A binder that docks against protein helices must cover their exposed nonpolar patches while satisfying the charged and polar side chains around them. The target here, a bacterial restriction endonuclease, poses this problem to a nanobody at a largely helical site where lysine and glutamate lie among aromatic and small polar residues. Nothing was measured in the laboratory: all structures are modelled, and each effect is judged from the predicted interface.

Target sequence: MRIPQPIGEKGSLKWIQFLVNENSEILNKKIQDHIKEELTQIDWVSPKKEDEFTEYRDGDFLKILGIEGHLTKLSHFWPNSGPQWDALGKFENKYHFIVEAKANIPEILSSCKAKSETSKKQIEKSVENTKHFLNVTPEKNWLTNFYQYANRIYHLYFLREVCGVNAYLIFIYFCNDSTHSPTSHEQWEGALKLQKNLMSLNRHKLQQYVIDIFIDINELKSNKSINQTA

Starting nanobody: QVQLQESGGGLEQPGGSLRLSCATSGVKFYLSDVGWYRQAPGKQRELVATFPIFGDPEYADFVEGRFTISRDNAKNTVYLQMNGLRPEDTAVYYCHAGPPRAGRPGPVDYWGQGTQVTVSS

In silico complex, binder last:
Amino acid sequence: MRIPQPIGEKGSLKWIQFLVNENSEILNKKIQDHIKEELTQIDWVSPKKEDEFTEYRDGDFLKILGIEGHLTKLSHFWPNSGPQWDALGKFENKYHFIVEAKANIPEILSSCKAKSETSKKQIEKSVENTKHFLNVTPEKNWLTNFYQYANRIYHLYFLREVCGVNAYLIFIYFCNDSTHSPTSHEQWEGALKLQKNLMSLNRHKLQQYVIDIFIDINELKSNKSINQTA
Amino acid sequence: QVQLQESGGGLEQPGGSLRLSCATSGVKFYLSDVGWYRQAPGKQRELVATFPIFGDPEYADFVEGRFTISRDNAKNTVYLQMNGLRPEDTAVYYCHAGPPRAGRPGPVDYWGQGTQVTVSS
Repeated sequence: MRIPQPIGEKGSLKWIQFLVNENSEILNKKIQDHIKEELTQIDWVSPKKEDEFTEYRDGDFLKILGIEGHLTKLSHFWPNSGPQWDALGKFENKYHFIVEAKANIPEILSSCKAKSETSKKQIEKSVENTKHFLNVTPEKNWLTNFYQYANRIYHLYFLREVCGVNAYLIFIYFCNDSTHSPTSHEQWEGALKLQKNLMSLNRHKLQQYVIDIFIDINELKSNKSINQTA
Repeated sequence: QVQLQESGGGLEQPGGSLRLSCATSGVKFYLSDVGWYRQAPGKQRELVATFPIFGDPEYADFVEGRFTISRDNAKNTVYLQMNGLRPEDTAVYYCHAGPPRAGRPGPVDYWGQGTQVTVSS
């Protein structure tokens, strides 16, 4: 599904649109610090200003990444209304980037809202398959408190193991966002440590492909003010 | 302990039919891709059919609609219904199971001992 977005005026919607369209160099540099191969130019395909800041989910996120050959696999892996990616990028046909962005700690809490028995069974099968691969202990809070985080991990497993796609999952945590309940870098680190402990995800087989990025909004404002008169 | 046991092979006439079965134990069948491969004398093992856990059945081109793969998760068993048999289908048929993978079998996959299929010329 293609989901056009309004112009973001606050929170993670504002800042992800700014990063992708106005200053992707900050994001690219932070990703490069985690990947040994030199990434000369990451092609951010969503959310683009010229594309109504559209975000993508389900089959259309595969299409915009140029990997639509996996559409049938996705339909067997997950029901409709999968993760809506806050950004999507690729580097040539070598790497693909799926991105989730958060601006405050309450945004990490979520629950599974699947209502049909068919959708629940399909989700449970994919959850069990993913946990088995990750070699993690019995689940804690994956469907009740941290569903969005877990869901992004399931889709990283899907892309890498089921499809053979070189995918990285990027979590962007905006720090000190005065437009929305500001969270310091230290507060983020504490909250994420607790979350990963509650989910039994301190160590897992996909951790090297999960990149946590912390971006201070004041750093973005400073870059913007360089082009402004005092 | 993982075991894959094929059965249902044998001698058949051209145009005849056989149904191969593969009973599995010790593998998490309901989390696995399953399939059938074959190997004729002097040839390399080749894919016949796969049934991925996340996808539809897939067949090699030479099958030409003659074979049907199916799986029964309750019995932990994969089947190959072989119709319209030809002399060139003569081979040892191997059952395969492993974790979901793009394309090819991997080092953690499991194989049966094989069952002989012979189609007289």

Residues are numbered sequentially along each chain, with no antibody numbering scheme. All substitutions are in the nanobody's binding loops, CDR1 to CDR3. Each variant is built from and compared with the current lead, initially the starting sequence.

The first variant combines L31I in CDR1 with I53S in CDR2. L31 rests against target E128, N129 and H132, its backbone hydrogen bonding to N129, while I53 lies against target K125. The predicted consequence for complex formation is a large loss. The model cannot place the variant reliably, so there are no new contacts to inspect. Both side chains change shape, and either could be responsible.

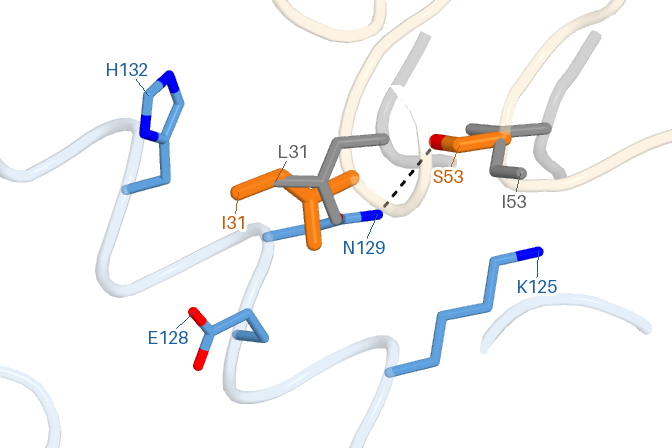
L31I and I53S near target K125, E128, N129 and H132, with old side chains gray, new ones orange and target residues blue. The close-ups each come from a single predicted structure, whose polar contacts are dashed; only those that persist from model to model count as bonds in the text.

K28T and Y30H both alter CDR1. K28 only grazes target H132, whereas Y30 leans on target E128 and hydrogen bonds to it. Predicted affinity stands far below that of the current lead, and no dependable complex emerges. The shorter histidine may fail to reach E128, although removing a positive charge near that glutamate could also matter.

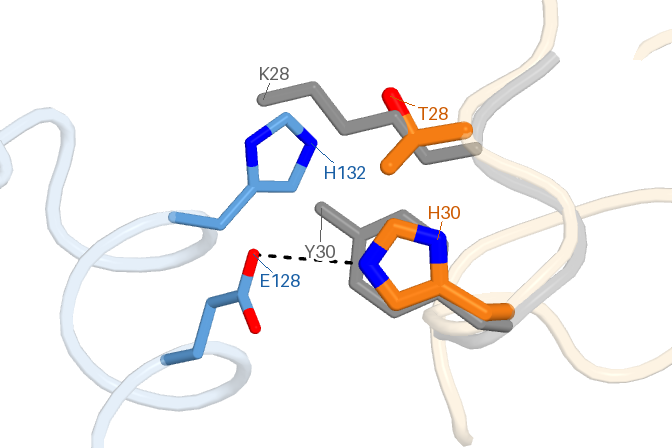
K28T and Y30H with target E128 and H132.

F29I changes a CDR1 residue with no lasting target contact, and I53V shortens the side chain beside target K125. One would expect this variant to bind about as tightly as the current lead, which is retained. I29 also makes no lasting contact, and V53 forms a backbone hydrogen bond to K125. Valine keeps the β-branched shape of isoleucine, which may be enough here.

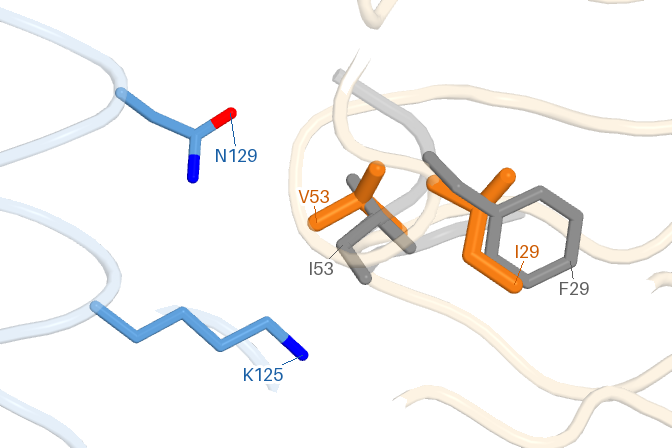
F29I and I53V with target K125 and N129.

L31N makes the leucine against target E128, N129 and H132 polar, while R101K changes a CDR3 arginine that brushes target E161 and V162. The model suggests that the pair severely hinders recognition, and it finds no trustworthy binding mode. Lost nonpolar contact at position 31 is a plausible cause, but R101K cannot be excluded.

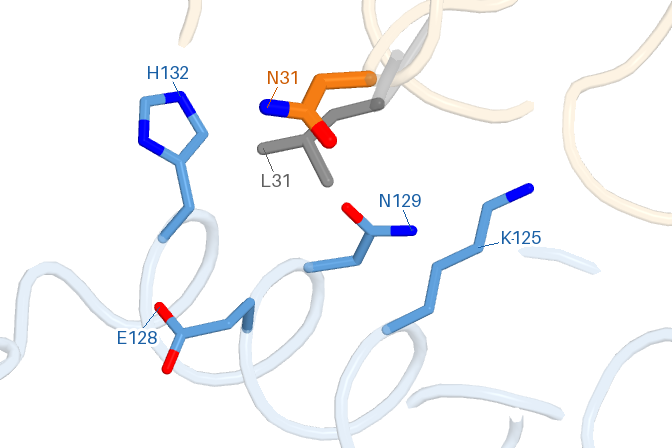
L31N with target K125, E128, N129 and H132.

F54Y adds a hydroxyl to the CDR2 ring that nestles among target H76, F77, S126, N129 and V162. The computed result is a gain in binding, and the variant becomes the current lead. Y54 keeps the ring contacts with H76, F77, S126 and V162 and hydrogen bonds to S126 and N129. Nanobody K28 also gains a salt bridge to target E128. Tyrosine probably suits this spot because its ring covers the nonpolar surface while its hydroxyl satisfies polar neighbours.

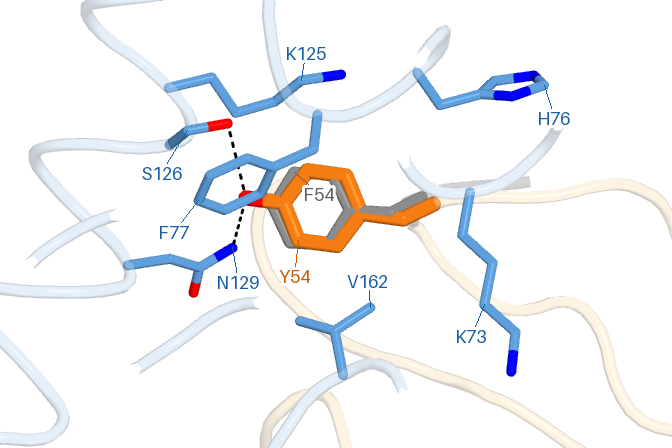
F54Y with target H76, F77, S126, N129 and V162.

The next variant carries L31I, I53T and G103N. In the current lead, L31 touches target K125, E128 and N129, I53 only skims K125 and N129, and G103 in CDR3 has no persistent contact. Predicted affinity rises above that of the current lead, and all three substitutions are carried forward. T53 hydrogen bonds to K125 through both backbone and side chain, and nanobody Y30 settles against the same lysine. I31 retains only the E128 contact and the backbone bond to N129, while N103 makes no steady contact. Threonine, β-branched but polar, is the likeliest contributor, although it is not tested alone. L31I is evidently tolerable in this setting.

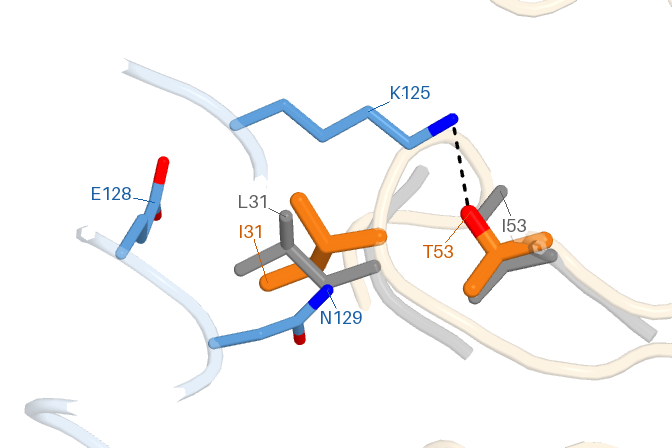
L31I and I53T with target K125, E128 and N129.

I31L restores leucine where isoleucine meets target E128 and N129, and G55D replaces a CDR2 glycine at the fringe of target H76. This variant is expected to bind more tightly and becomes the current lead. L31 again spans K125, E128 and N129, D55 rests against target K73, and nanobody T53 and Y54 both close in on K125. Leucine's broader contact and an acid near a lysine could each help, though no salt bridge to K73 is modelled.

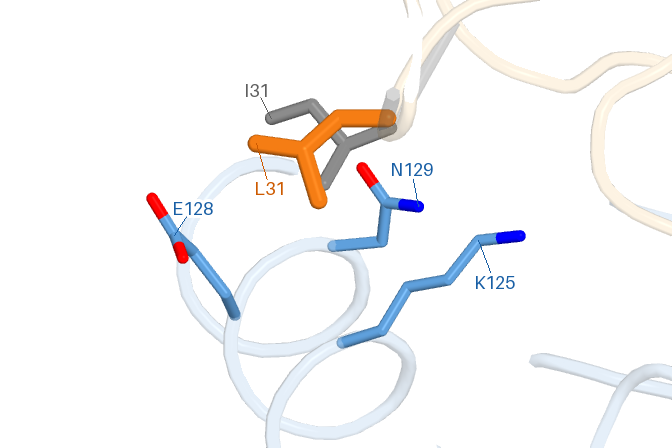
I31L with target K125, E128 and N129.

L31K, T53P and R101Y follow. L31 lies across target K125, E128 and N129, T53 hydrogen bonds to K125, and R101 is in marginal contact with target E161 and V162. The model suggests much poorer recognition and gives no reliable arrangement. A lysine beside K125 could be repelled, and proline could disturb CDR2, but the effects are confounded.

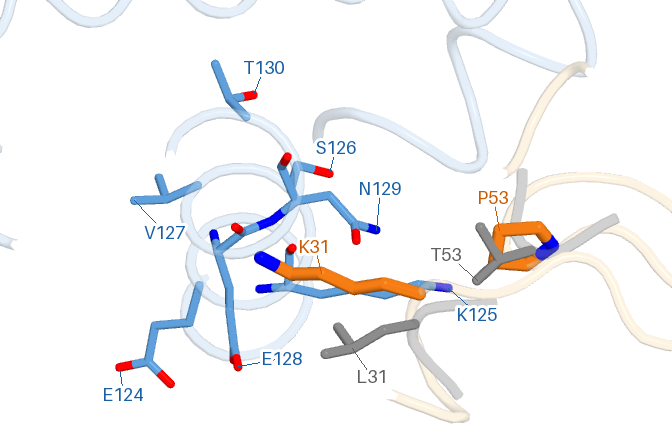
L31K and T53P, laid onto the earlier design's pose, with target K125, E128 and N129.

T53P is then made alone, at the threonine bonded to target K125. The predicted consequence is again a large loss, with no credible complex, so this substitution could by itself account for the preceding result. Proline lacks both the hydroxyl and a backbone NH, and it restricts the backbone. Since isoleucine and valine are tolerated without a hydroxyl in earlier designs, the backbone change is the likelier problem.

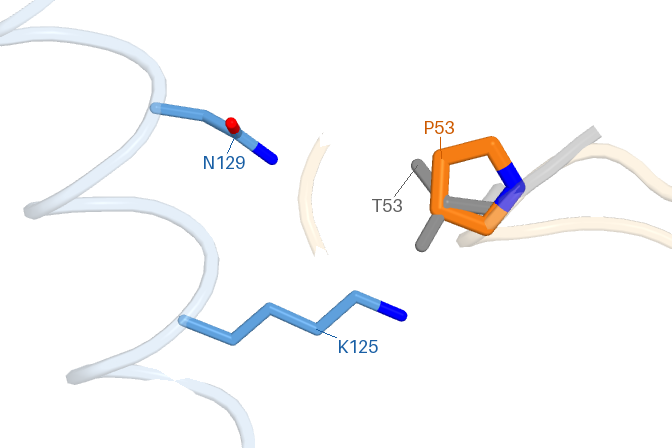
T53P, laid onto the earlier design's pose, with target K125 and N129.

Y54Q, D56A and A102L come together. Y54 sits among target H76, F77, K125, S126, N129 and V162, D56 in CDR2 hydrogen bonds to H76, and A102 in CDR3 forms a backbone-to-backbone hydrogen bond with target E161. Computed affinity falls far below that of the current lead, and the placement is uncertain. Glutamine probably cannot replace the ring's broad surface, although losing the aspartate or crowding position 102 may contribute.

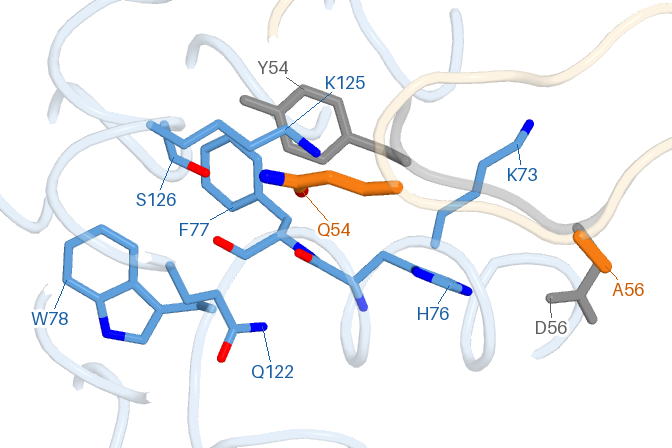
Y54Q and D56A, laid onto the earlier design's pose, with target K73, H76, F77, K125 and S126.

D56F, P100G and A102D replace the aspartate bonded to target H76, a CDR3 proline resting on target N129, and the alanine bonded to target E161. One would expect much weaker binding, and the model settles on no convincing complex. Phenylalanine cannot reproduce the aspartate's hydrogen bond, glycine may loosen CDR3, and D102 may repel E161. None can be singled out.

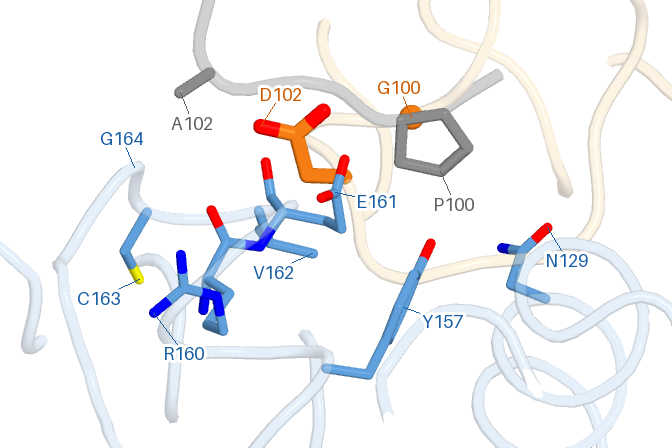
P100G and A102D, laid onto the earlier design's pose, with target N129, Y157, E161 and V162.

Y30G and Y54G remove two rings, one lying on target K125 and the other reaching from H76 and F77 to S126 and N129. The model suggests that recognition suffers greatly, and it cannot dock the variant with confidence. Lost contact surface and more flexible loops are both likely causes.

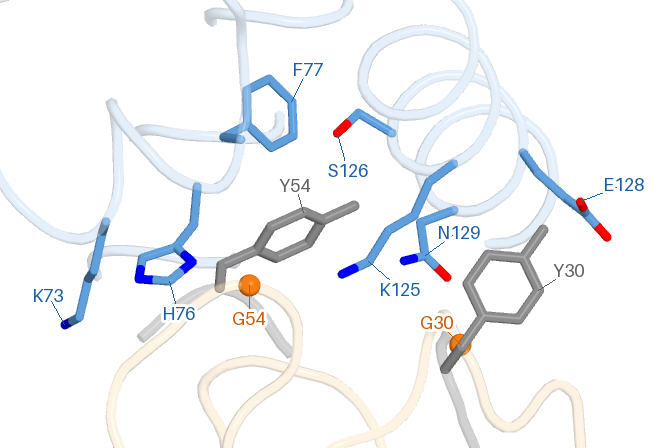
Y30G and Y54G, laid onto the earlier design's pose, with target H76, F77, K125, S126 and N129.

Y54F removes only the hydroxyl from the residue that hydrogen bonds to target S126 and N129. The computed effect on binding is a large loss. F54 still meets H76, F77, S126, N129 and V162, but its hydrogen bonds are gone. Nanobody L31 also loses its K125 contact and its backbone bond to N129, and T53 loses its side-chain bond to K125. The hydroxyl therefore appears to help hold neighbouring contacts in register.

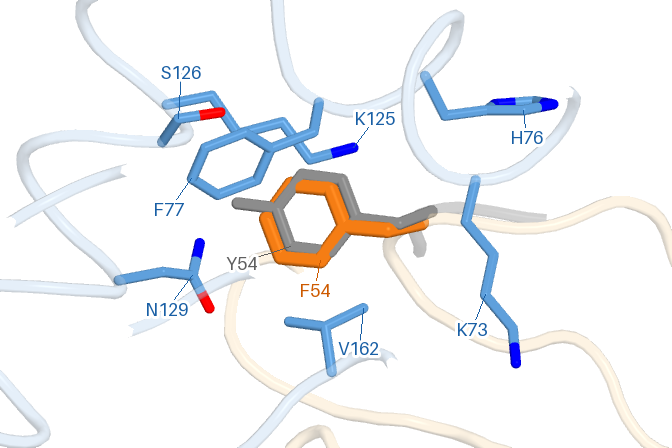
Y54F with target H76, F77, K125, S126, N129 and V162.

L31T, P100L and R101L alter the leucine across target K125, E128 and N129, the proline on N129, and the arginine at the edge of target E161 and V162. Predicted affinity stands well short of the current lead's, by a wide margin, and no dependable contacts can be read. Threonine may offer too little nonpolar surface, or the leucines may reshape CDR3.

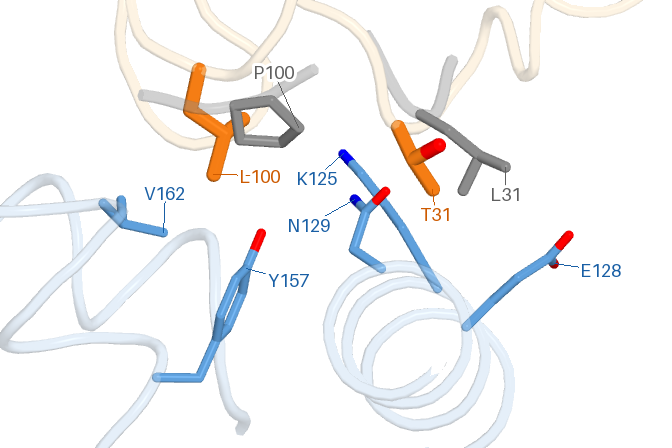
L31T and P100L, laid onto the earlier design's pose, with target K125, E128, N129, Y157 and V162.

P100N changes only the proline against target N129. This variant is expected to bind far more weakly, and its orientation is unresolved. So modest a contact hardly explains the effect. Proline may instead fix the shape of CDR3, which would also fit the results of the variants containing P100G and P100L.

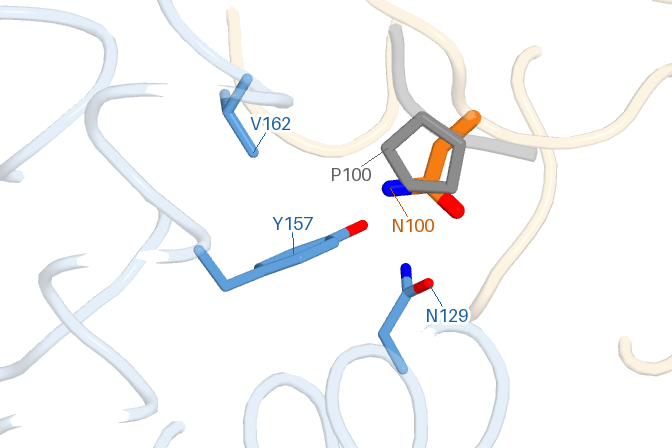
P100N with target N129, Y157 and V162.

The best design overall is the lead established by I31L and G55D, which differs from the start by I53T, F54Y, G55D and G103N. It is predicted to bind far better than the starting nanobody, with moderate confidence in the modelled interface.

Final nanobody: QVQLQESGGGLEQPGGSLRLSCATSGVKFYLSDVGWYRQAPGKQRELVATFPTYDDPEYADFVEGRFTISRDNAKNTVYLQMNGLRPEDTAVYYCHAGPPRANRPGPVDYWGQGTQVTVSS

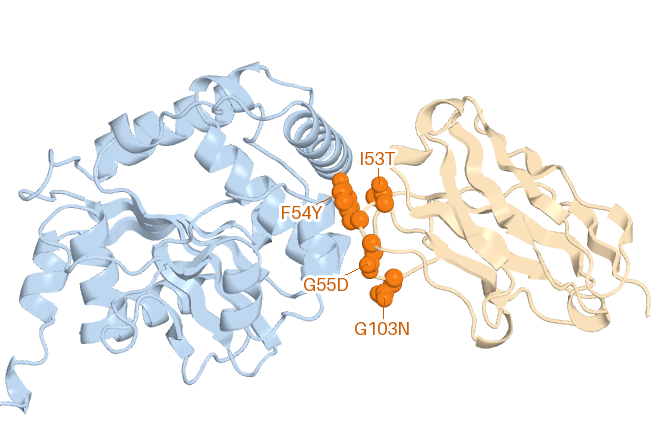
The whole final complex, with the target pale blue, the nanobody pale orange and side chains that differ from the start as orange spheres.

The predictions favor a binder built around tyrosine at position 54, its ring against target H76, F77 and V162 and its side chain hydrogen bonded to S126 and N129. They also favor proline at 100, beside target N129. Both preferences rest on single substitutions. Around target K125, the preferred arrangement is a β-branched residue at 53, with threonine adding a hydrogen bond, and a branched nonpolar residue at 31, with leucine covering more than isoleucine. Nanobody Y30 also lies on this lysine.

At the periphery, nanobody K28 pairs with target E128, D55 lies against K73, D56 bonds to H76 and the A102 backbone bonds to E161. These are worth preserving, though none is tested alone, and N103 has no demonstrated role. The model argues most clearly against proline at 53, removing the hydroxyl at 54 and replacing the proline at 100. Polar residues at 31 and nonaromatic residues at 54 also appear unfavorable, but only in combination with other substitutions.